Engineer: A phenylalanine sits on a strand of our target, a surface-adhesin E family protein from Variovorax, facing a 66-residue minibinder.

Target: MEGVEVKRWLVWILWSGMALHARAGTDWFTVVGDPKDPNANTVQIDPEAAVMQGARKNMYMRVSRSTRRLNWESLAYRSYEARVAFDCREKKAEYMIATFYPDPLWRGLPAITTDYADQPKPMELRDFDPNPTERIIRAACRGVGGDVRP

Starting binder: MPERLSAEERRRIIRLFRRASDSSGFRRNPELFDFYFDFAAMSDAELRSPANQARTRRQLARLRAL

Co-folded model of the target and the binder:
């Protein structure tokens, strides 16, 4: 009796936690592209799940590419999701961790998750036209204390 | 203060913008993008100001017209 009740409660908690990560994907804000078109170059961000870490804002982002590309480790991918740290003083953004998918639109099984925290990789969003990098940085840094000094 | 935006209504407006962001009409309107991020950063006091109330009504009307 008790094990069944605990398991149902744990399933609800796990489902809610897993749904929060999946719901963060369903709550995505589209910056460019089309999240329903596997042939589009698409960038989405999740500003509601953003957290401050010192002077840097951390925000989830995901990208789907129209063609196969190579990551910094020379692994092929079509899409990825990442946590990005935004330095609002230097107006830069860096990937802290990324999960790469061989399929577009974050579908299927991920190939690898790579932790870049010790050597963060620059977020440059190459081959987007127009390139949304500066627009995303400005958006992420709105209202952050690093942008305004009292 | 009689006119305070509830936390629930704020979340509803945020969800409306997120759903609309998938459309090409939204992406052609950078003012909607900028407003969304301003709105998400505003305090309760800022949201209550008449200027921000008018701006919010205007941007929601623009969103609905897409």
């Amino acid at each position: 009796m008790e094990g069944v009740e605990v398991k149902r409660w744990l399933v609800w908690i796990l489902w809610s936690g897993m749904a929060l990560h999946a719901r963060a994907g369903t709550d995505w804000f589209t910056v460019v592209g089309d999240p329903k078109d596997p042939n589009a170059n698409t960038v989405q961000i999740d500003p509601e799940a953003a957290v401050m870490q010192g002077a840097r804002k951390n925000m989830y982002m995901r990208v789907s590419r129209s063609t196969r590309r190579l990551n910094w480790e020379s692994l092929a991918y079509r899409s990825y999701e990442a946590r990005v740290a935004f330095d609002c003083r230097e107006k830069k953004a860096e990937y802290m961790i990324a999960t790469f998918y061989p399929d577009p639109l974050w579908r299927g099984l991920p190939a690898i998750t790579t932790d870049y925290a010790d050597q963060p990789k620059p977020m440059e969003l190459r081959d987007f036209d127009p390139n949304p990098t500066e627009r995303i940085i400005r958006a992420a840094c709105r209202g952050v204390g690093g942008d305004v000094r009292p | 203060m009689p006119e305070r935006l509830s936390a629930e209504e704020r979340r509803r407006i945020i969800r409306l913008f997120r759903r609309a962001s998938d459309s090409s009409g939204f992406r052609r309107n950078p003012e909607l993008f900028d407003f969304y991020f301003d709105f998400a950063a505003m305090s309760d006091a800022e949201l209550r100001s008449p200027a921000n109330q008018a701006r919010t009504r205007r941007q929601l009307a623009r969103l609905r017209a897409l």

What surrounds it?

Analyst: That is target Phe29, part of a nonpolar patch with Val31, Ile45, Pro47 and Ala139. Asp27 and Glu48 lie to one side, Arg135, Arg138 and Arg142 to the other. Every structure and outcome here is a model's prediction, untested by experiment.

Engineer: What is the expected outcome of swapping binder Ile14Leu?

Analyst: Probably improved binding, making it the current lead. In the first helix, Ile14 rests against target Glu48, while Leu14 only grazes it, and binder Arg18 loses its salt bridge to target Asp46. The contacts don't explain the gain, though leucine generally suits helices better.

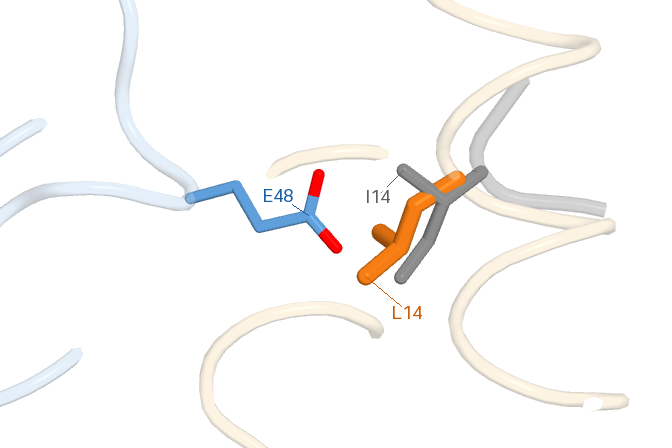
Ile14Leu beside target Glu48, with the old side chain gray, the new one orange and target residues blue. Dashes in these pictures mark polar contacts in a single prediction; a bond that most other predictions lack is treated as absent in the text.

Engineer: Say we put Phe37Tyr into the binder. Gain, loss or no real change?

Analyst: A large predicted loss, with no reliable pose. From the third helix, Phe37 nestles among target Phe29, Ile45, Pro47, Ala139 and Arg142. That mostly nonpolar pocket may have neither room nor a partner for a hydroxyl.

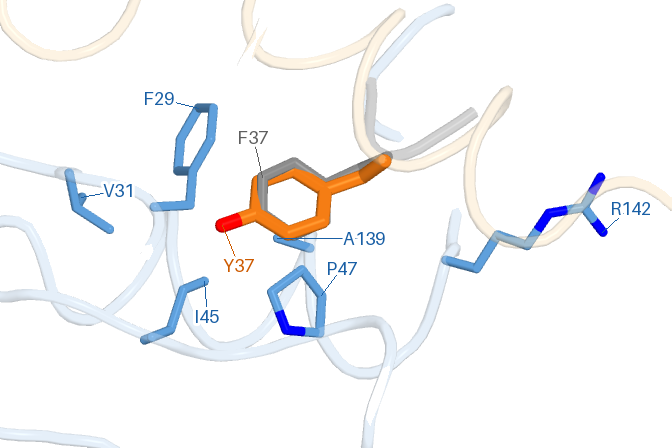
Phe37Tyr among target Phe29, Ile45, Pro47 and Ala139.

Engineer: Would Leu14Asn with Ser21Leu give me a better binder?

Analyst: No, a far worse one is predicted, and its placement is uncertain. Ser21, in the first helix, touches target Phe29 and hydrogen-bonds to target Thr30's backbone. Leucine cannot make that side-chain bond, and asparagine may weaken the helix, but their effects can't be separated.

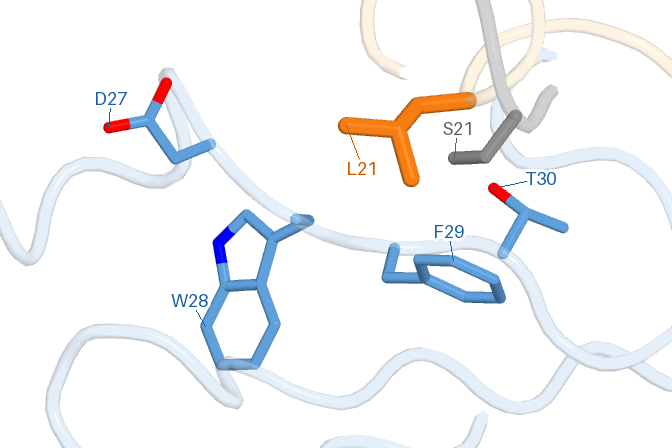
Ser21Leu near target Phe29 and Thr30.

Engineer: Would Glu3Arg bind better or worse than the current lead?

Analyst: About the same, by prediction, so we don't keep it. Neither side chain makes steady target contact from this loop near the binder's N-terminus, which probably makes the charge reversal harmless.

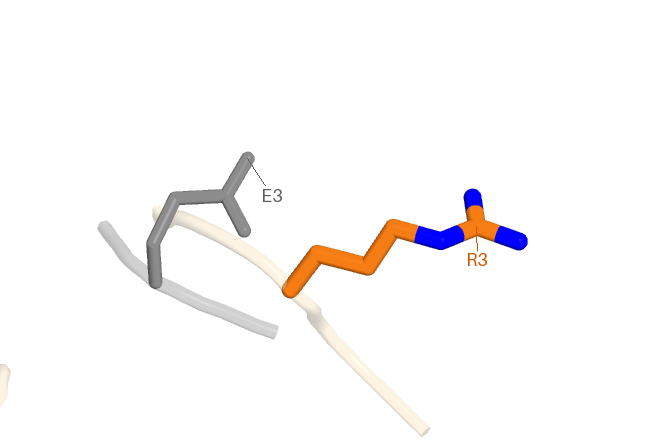
Glu3Arg, with no target residue close enough to draw.

Engineer: Does Phe33Leu with Phe37Glu do anything to binding?

Analyst: Yes, it is predicted to weaken it greatly, leaving no trustworthy pose. Phe33, in the third helix, covers target Phe29, Val31, Arg135 and Ala139. Shrinking it while putting a charge in Phe37's greasy pocket plausibly undermines the interface, though either swap could dominate.

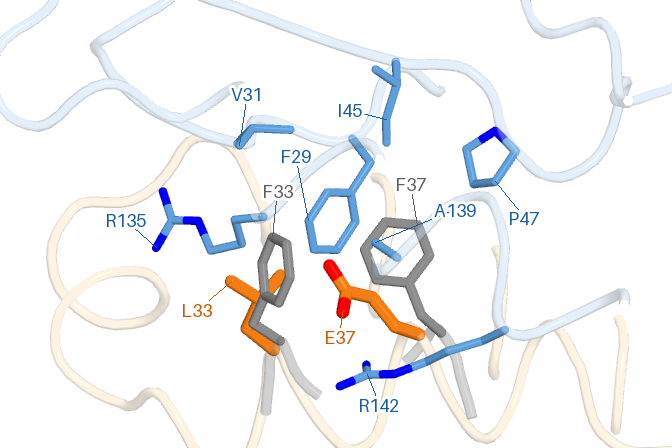
Phe33Leu and Phe37Glu by target Phe29, Val31, Ile45 and Ala139.

Engineer: What should we expect from Leu14Phe?

Analyst: Probably diminished binding, with no dependable pose. Leu14 only brushes target Glu48, so there is no lost anchor to blame. A bulky ring may fit this edge poorly.

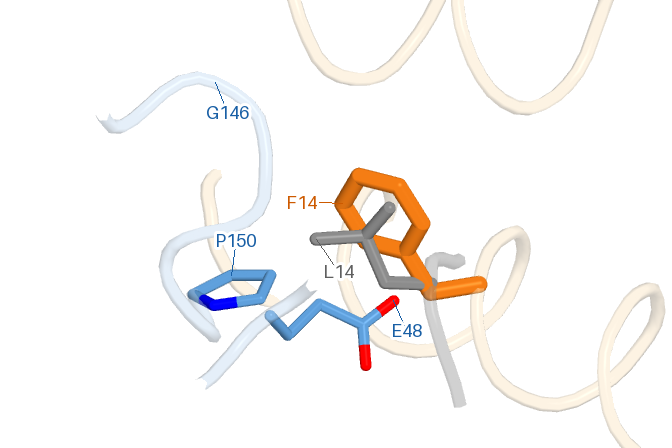
Leu14Phe near target Glu48, Gly146 and Pro150.

Engineer: Say we combine Asp34Gln and Tyr36Met. Gain or loss?

Analyst: A predicted loss, and the binder can't be placed with confidence. Both sit in the third helix, where Asp34 forms a salt bridge with target Arg142 and Tyr36 lies against target Phe29 and Pro47. Losing the charge, the ring or both could be responsible.

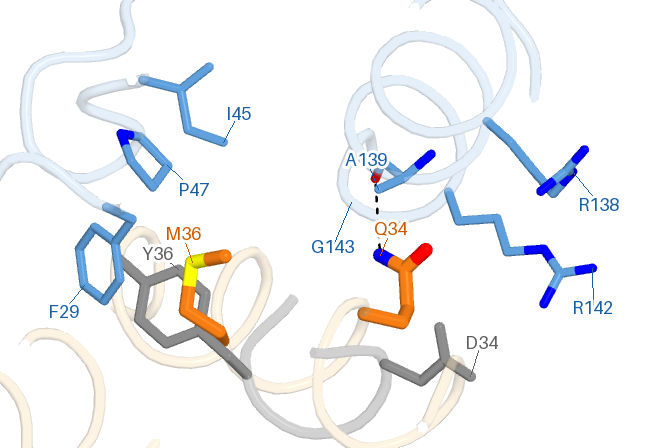
Asp34Gln and Tyr36Met near target Phe29, Pro47 and Arg142.

Engineer: Would ordering Ser21Ile give me a better binder?

Analyst: No, an equivalent one in the model, so the lead stays. Isoleucine still touches target Phe29 but gives up the hydrogen bond to target Thr30. The pose shifts, and binder Phe26 reaches target Val31 and Pro130, perhaps compensating. Serine's bond therefore looks dispensable, and its loss alone is unlikely to explain the step containing Ser21Leu.

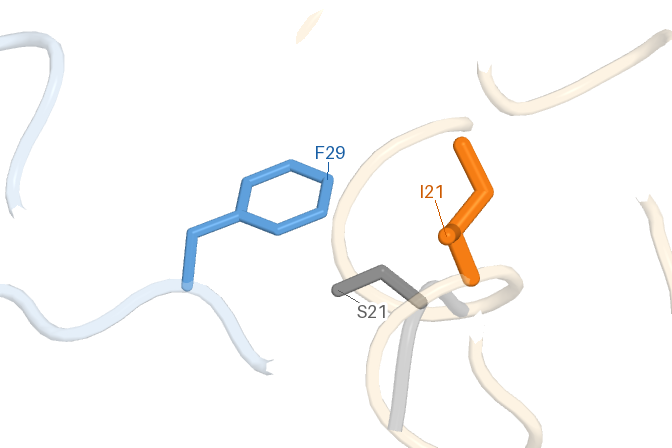
Ser21Ile beside target Phe29.

Engineer: Would Tyr36Phe with Arg64Ala bind better or worse?

Analyst: Worse, the model suggests, with no settled pose. Phenylalanine keeps the ring that meets target Phe29 and Pro47 but lacks the hydroxyl. Arg64, in the fifth helix, has no steady target contact, yet could support the binder's fold. The contacts don't reveal the cause.

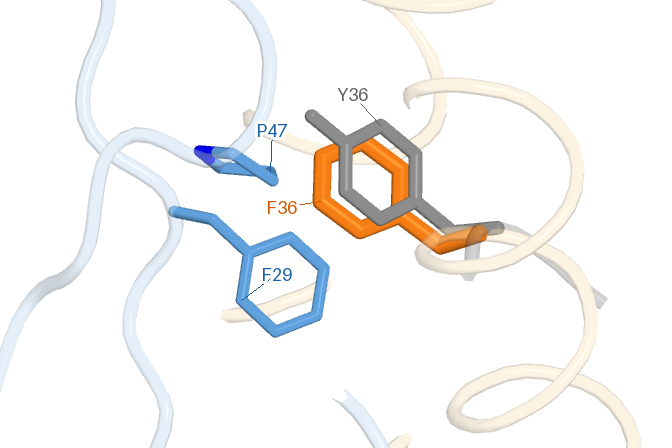
Tyr36Phe beside target Phe29 and Pro47.

Engineer: Does Phe26Asp with Phe37Tyr change anything?

Analyst: Yes, predicted binding falls sharply, and the pose is unresolved. Phe26, in the second helix, leans on target Phe29, an unpromising neighbor for a carboxylate. But Phe37Tyr alone already causes a large predicted loss, so we can't judge Phe26Asp.

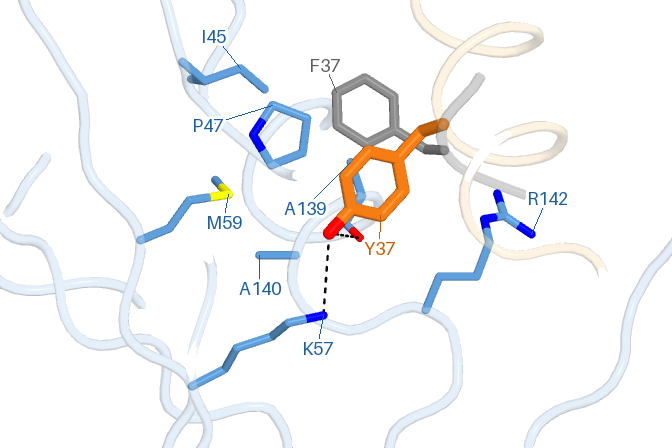
Phe37Tyr among target Ile45, Pro47, Met59 and Ala139.

Engineer: What is the expected outcome of Pro30Asp with Arg55Trp?

Analyst: Probably much improved binding, and this becomes the current lead. Neither original residue contacts the target steadily. Asp30, in the third helix, now forms salt bridges with target Arg135 and Arg138, while Trp55, in the fifth, just skims target Arg142. The pose shifts, bringing binder Arg27 against target Thr30 and Val31. Charge pairing is a plausible reason, but neither swap is tried alone.

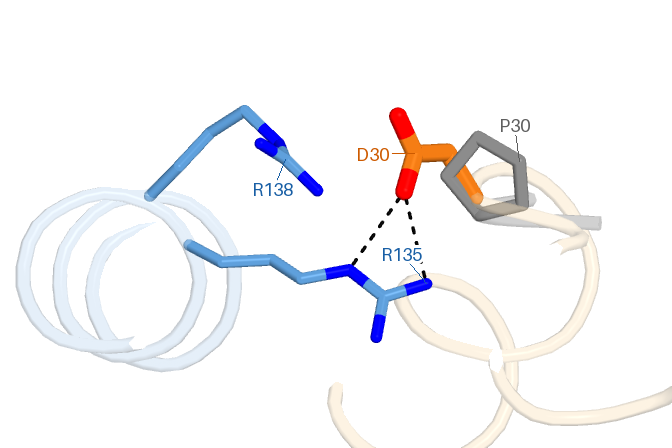
Pro30Asp with target Arg135 and Arg138.

Engineer: Say we add Gly25Glu. Gain, loss or no real change?

Analyst: A predicted gain, so it joins the lead. Neither residue makes steady target contact, leaving the result unexplained by the interface. Replacing flexible glycine might stabilize the binder's second helix.

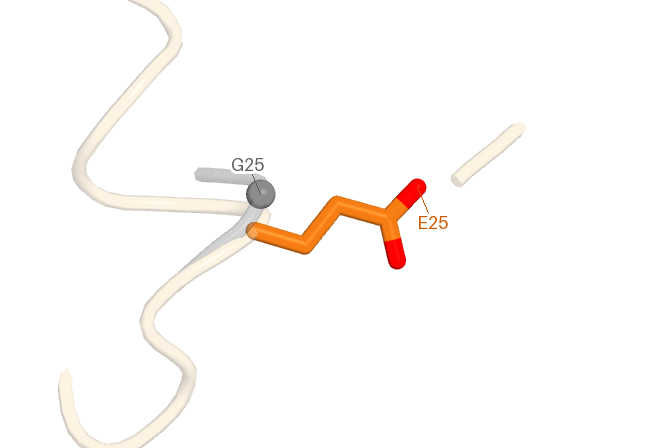
Gly25Glu, with no target residue close enough to draw.

Engineer: Would Phe33Gln give me a better binder?

Analyst: No, a much worse one is expected. Glutamine still touches target Phe29 and hydrogen-bonds to target Val31's backbone, but loses the ring's packing against target Val31, Arg135 and Ala139. The pose shifts, and binder Asp34 trades its salt bridge with target Arg138 for one with Arg135. A hydrogen bond apparently can't replace that broad nonpolar cover.

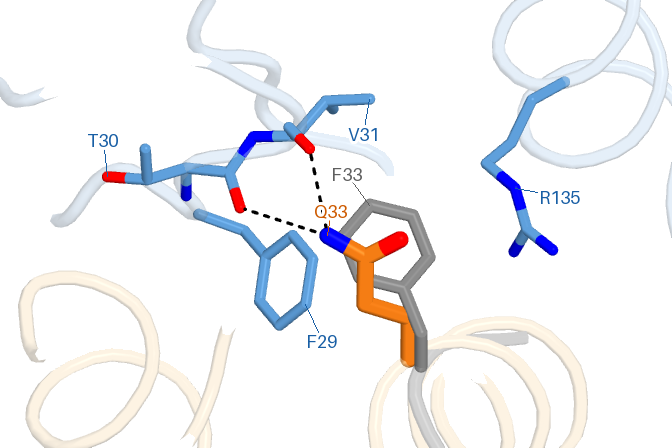
Phe33Gln near target Phe29, Val31 and Arg135.

Engineer: Would Phe17Glu with Asp34Ser bind better or worse?

Analyst: Far worse in the prediction, with no credible pose. In the current lead, Asp34 pairs with target Arg138 and Arg142, which neutral serine cannot match. Phe17, in the first helix, hardly reaches target Phe29 but might support the binder's core. Either swap could matter.

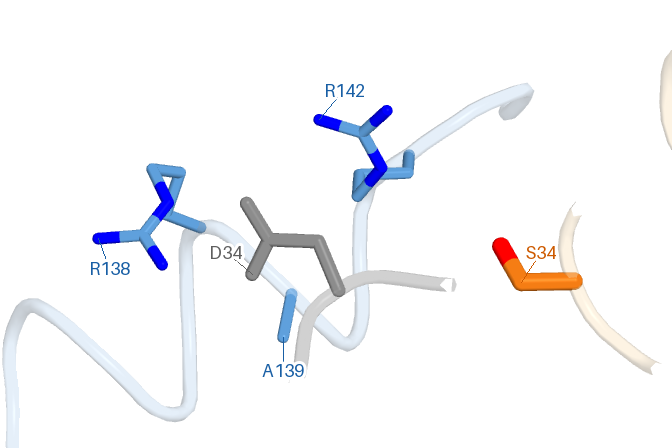
Asp34Ser near target Arg138, Ala139 and Arg142.

Engineer: Does Ser6Thr do anything to binding?

Analyst: Not really; it is predicted to be neutral, and we keep serine. This conservative swap sits in a binder loop with no steady target contact before or after.

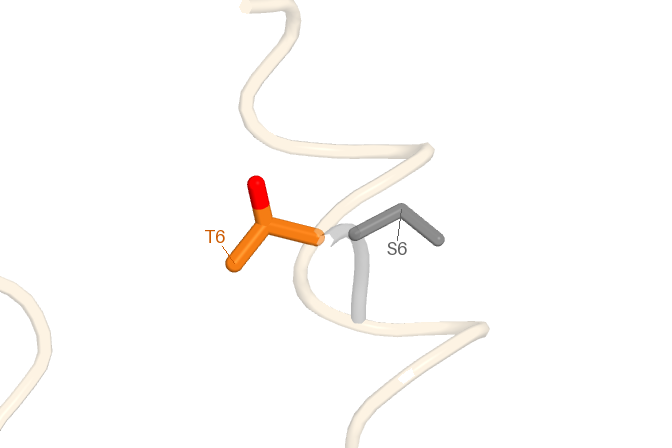
Ser6Thr, with no target residue close enough to draw.

Engineer: What should we expect from Tyr36Ser?

Analyst: Probably much diminished binding. In the current lead, Tyr36 lies against target Phe29, Pro47 and Glu48, hydrogen-bonding to the last. Serine keeps only the Phe29 contact, while binder Phe26, Phe33 and Phe37 all lose theirs with that residue. Tyrosine seems to hold the aromatic cluster in place.

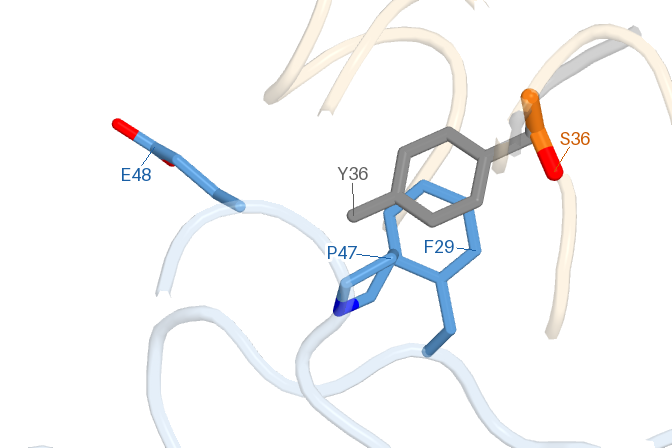
Tyr36Ser near target Phe29, Pro47 and Glu48.

Engineer: Which design comes out best overall?

Analyst: The one carrying Ile14Leu, Gly25Glu, Pro30Asp and Arg55Trp. It is predicted to bind far better than the start, with a confidently modelled interface.

Final binder: MPERLSAEERRRILRLFRRASDSSEFRRNDELFDFYFDFAAMSDAELRSPANQAWTRRQLARLRAL

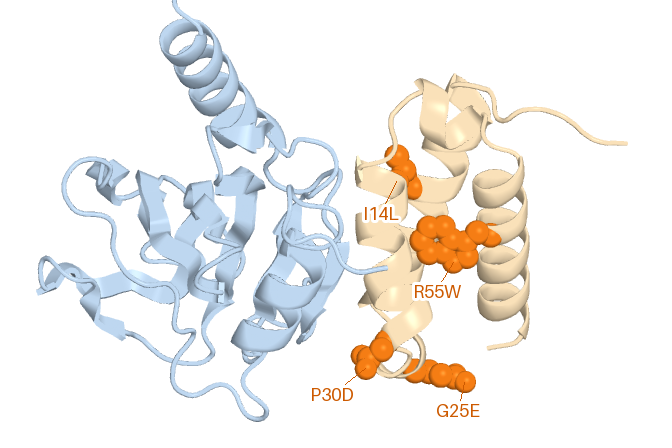
The final complex, with the target pale blue, the binder pale orange and side chains that differ from the start as orange spheres.

Engineer: So what does this target want from a binder?

Analyst: The predictions favor an aromatic cluster around target Phe29 and its nonpolar neighbors: phenylalanine at binder positions 33 and 37, and tyrosine at 36, whose hydroxyl can reach target Glu48. They also favor acidic residues facing target Arg135, Arg138 and Arg142, supplied by binder Asp30, Asp34 and Asp38, though no step isolates their contributions. On the other flank, binder Arg18 pairs with target Asp27 and Glu48.

Outside that core, they prefer leucine at binder position 14 and glutamate at 25, and accept serine or isoleucine at 21. They argue against a ring at 14, glutamine at 33, a small side chain at 36, and even one added hydroxyl at 37.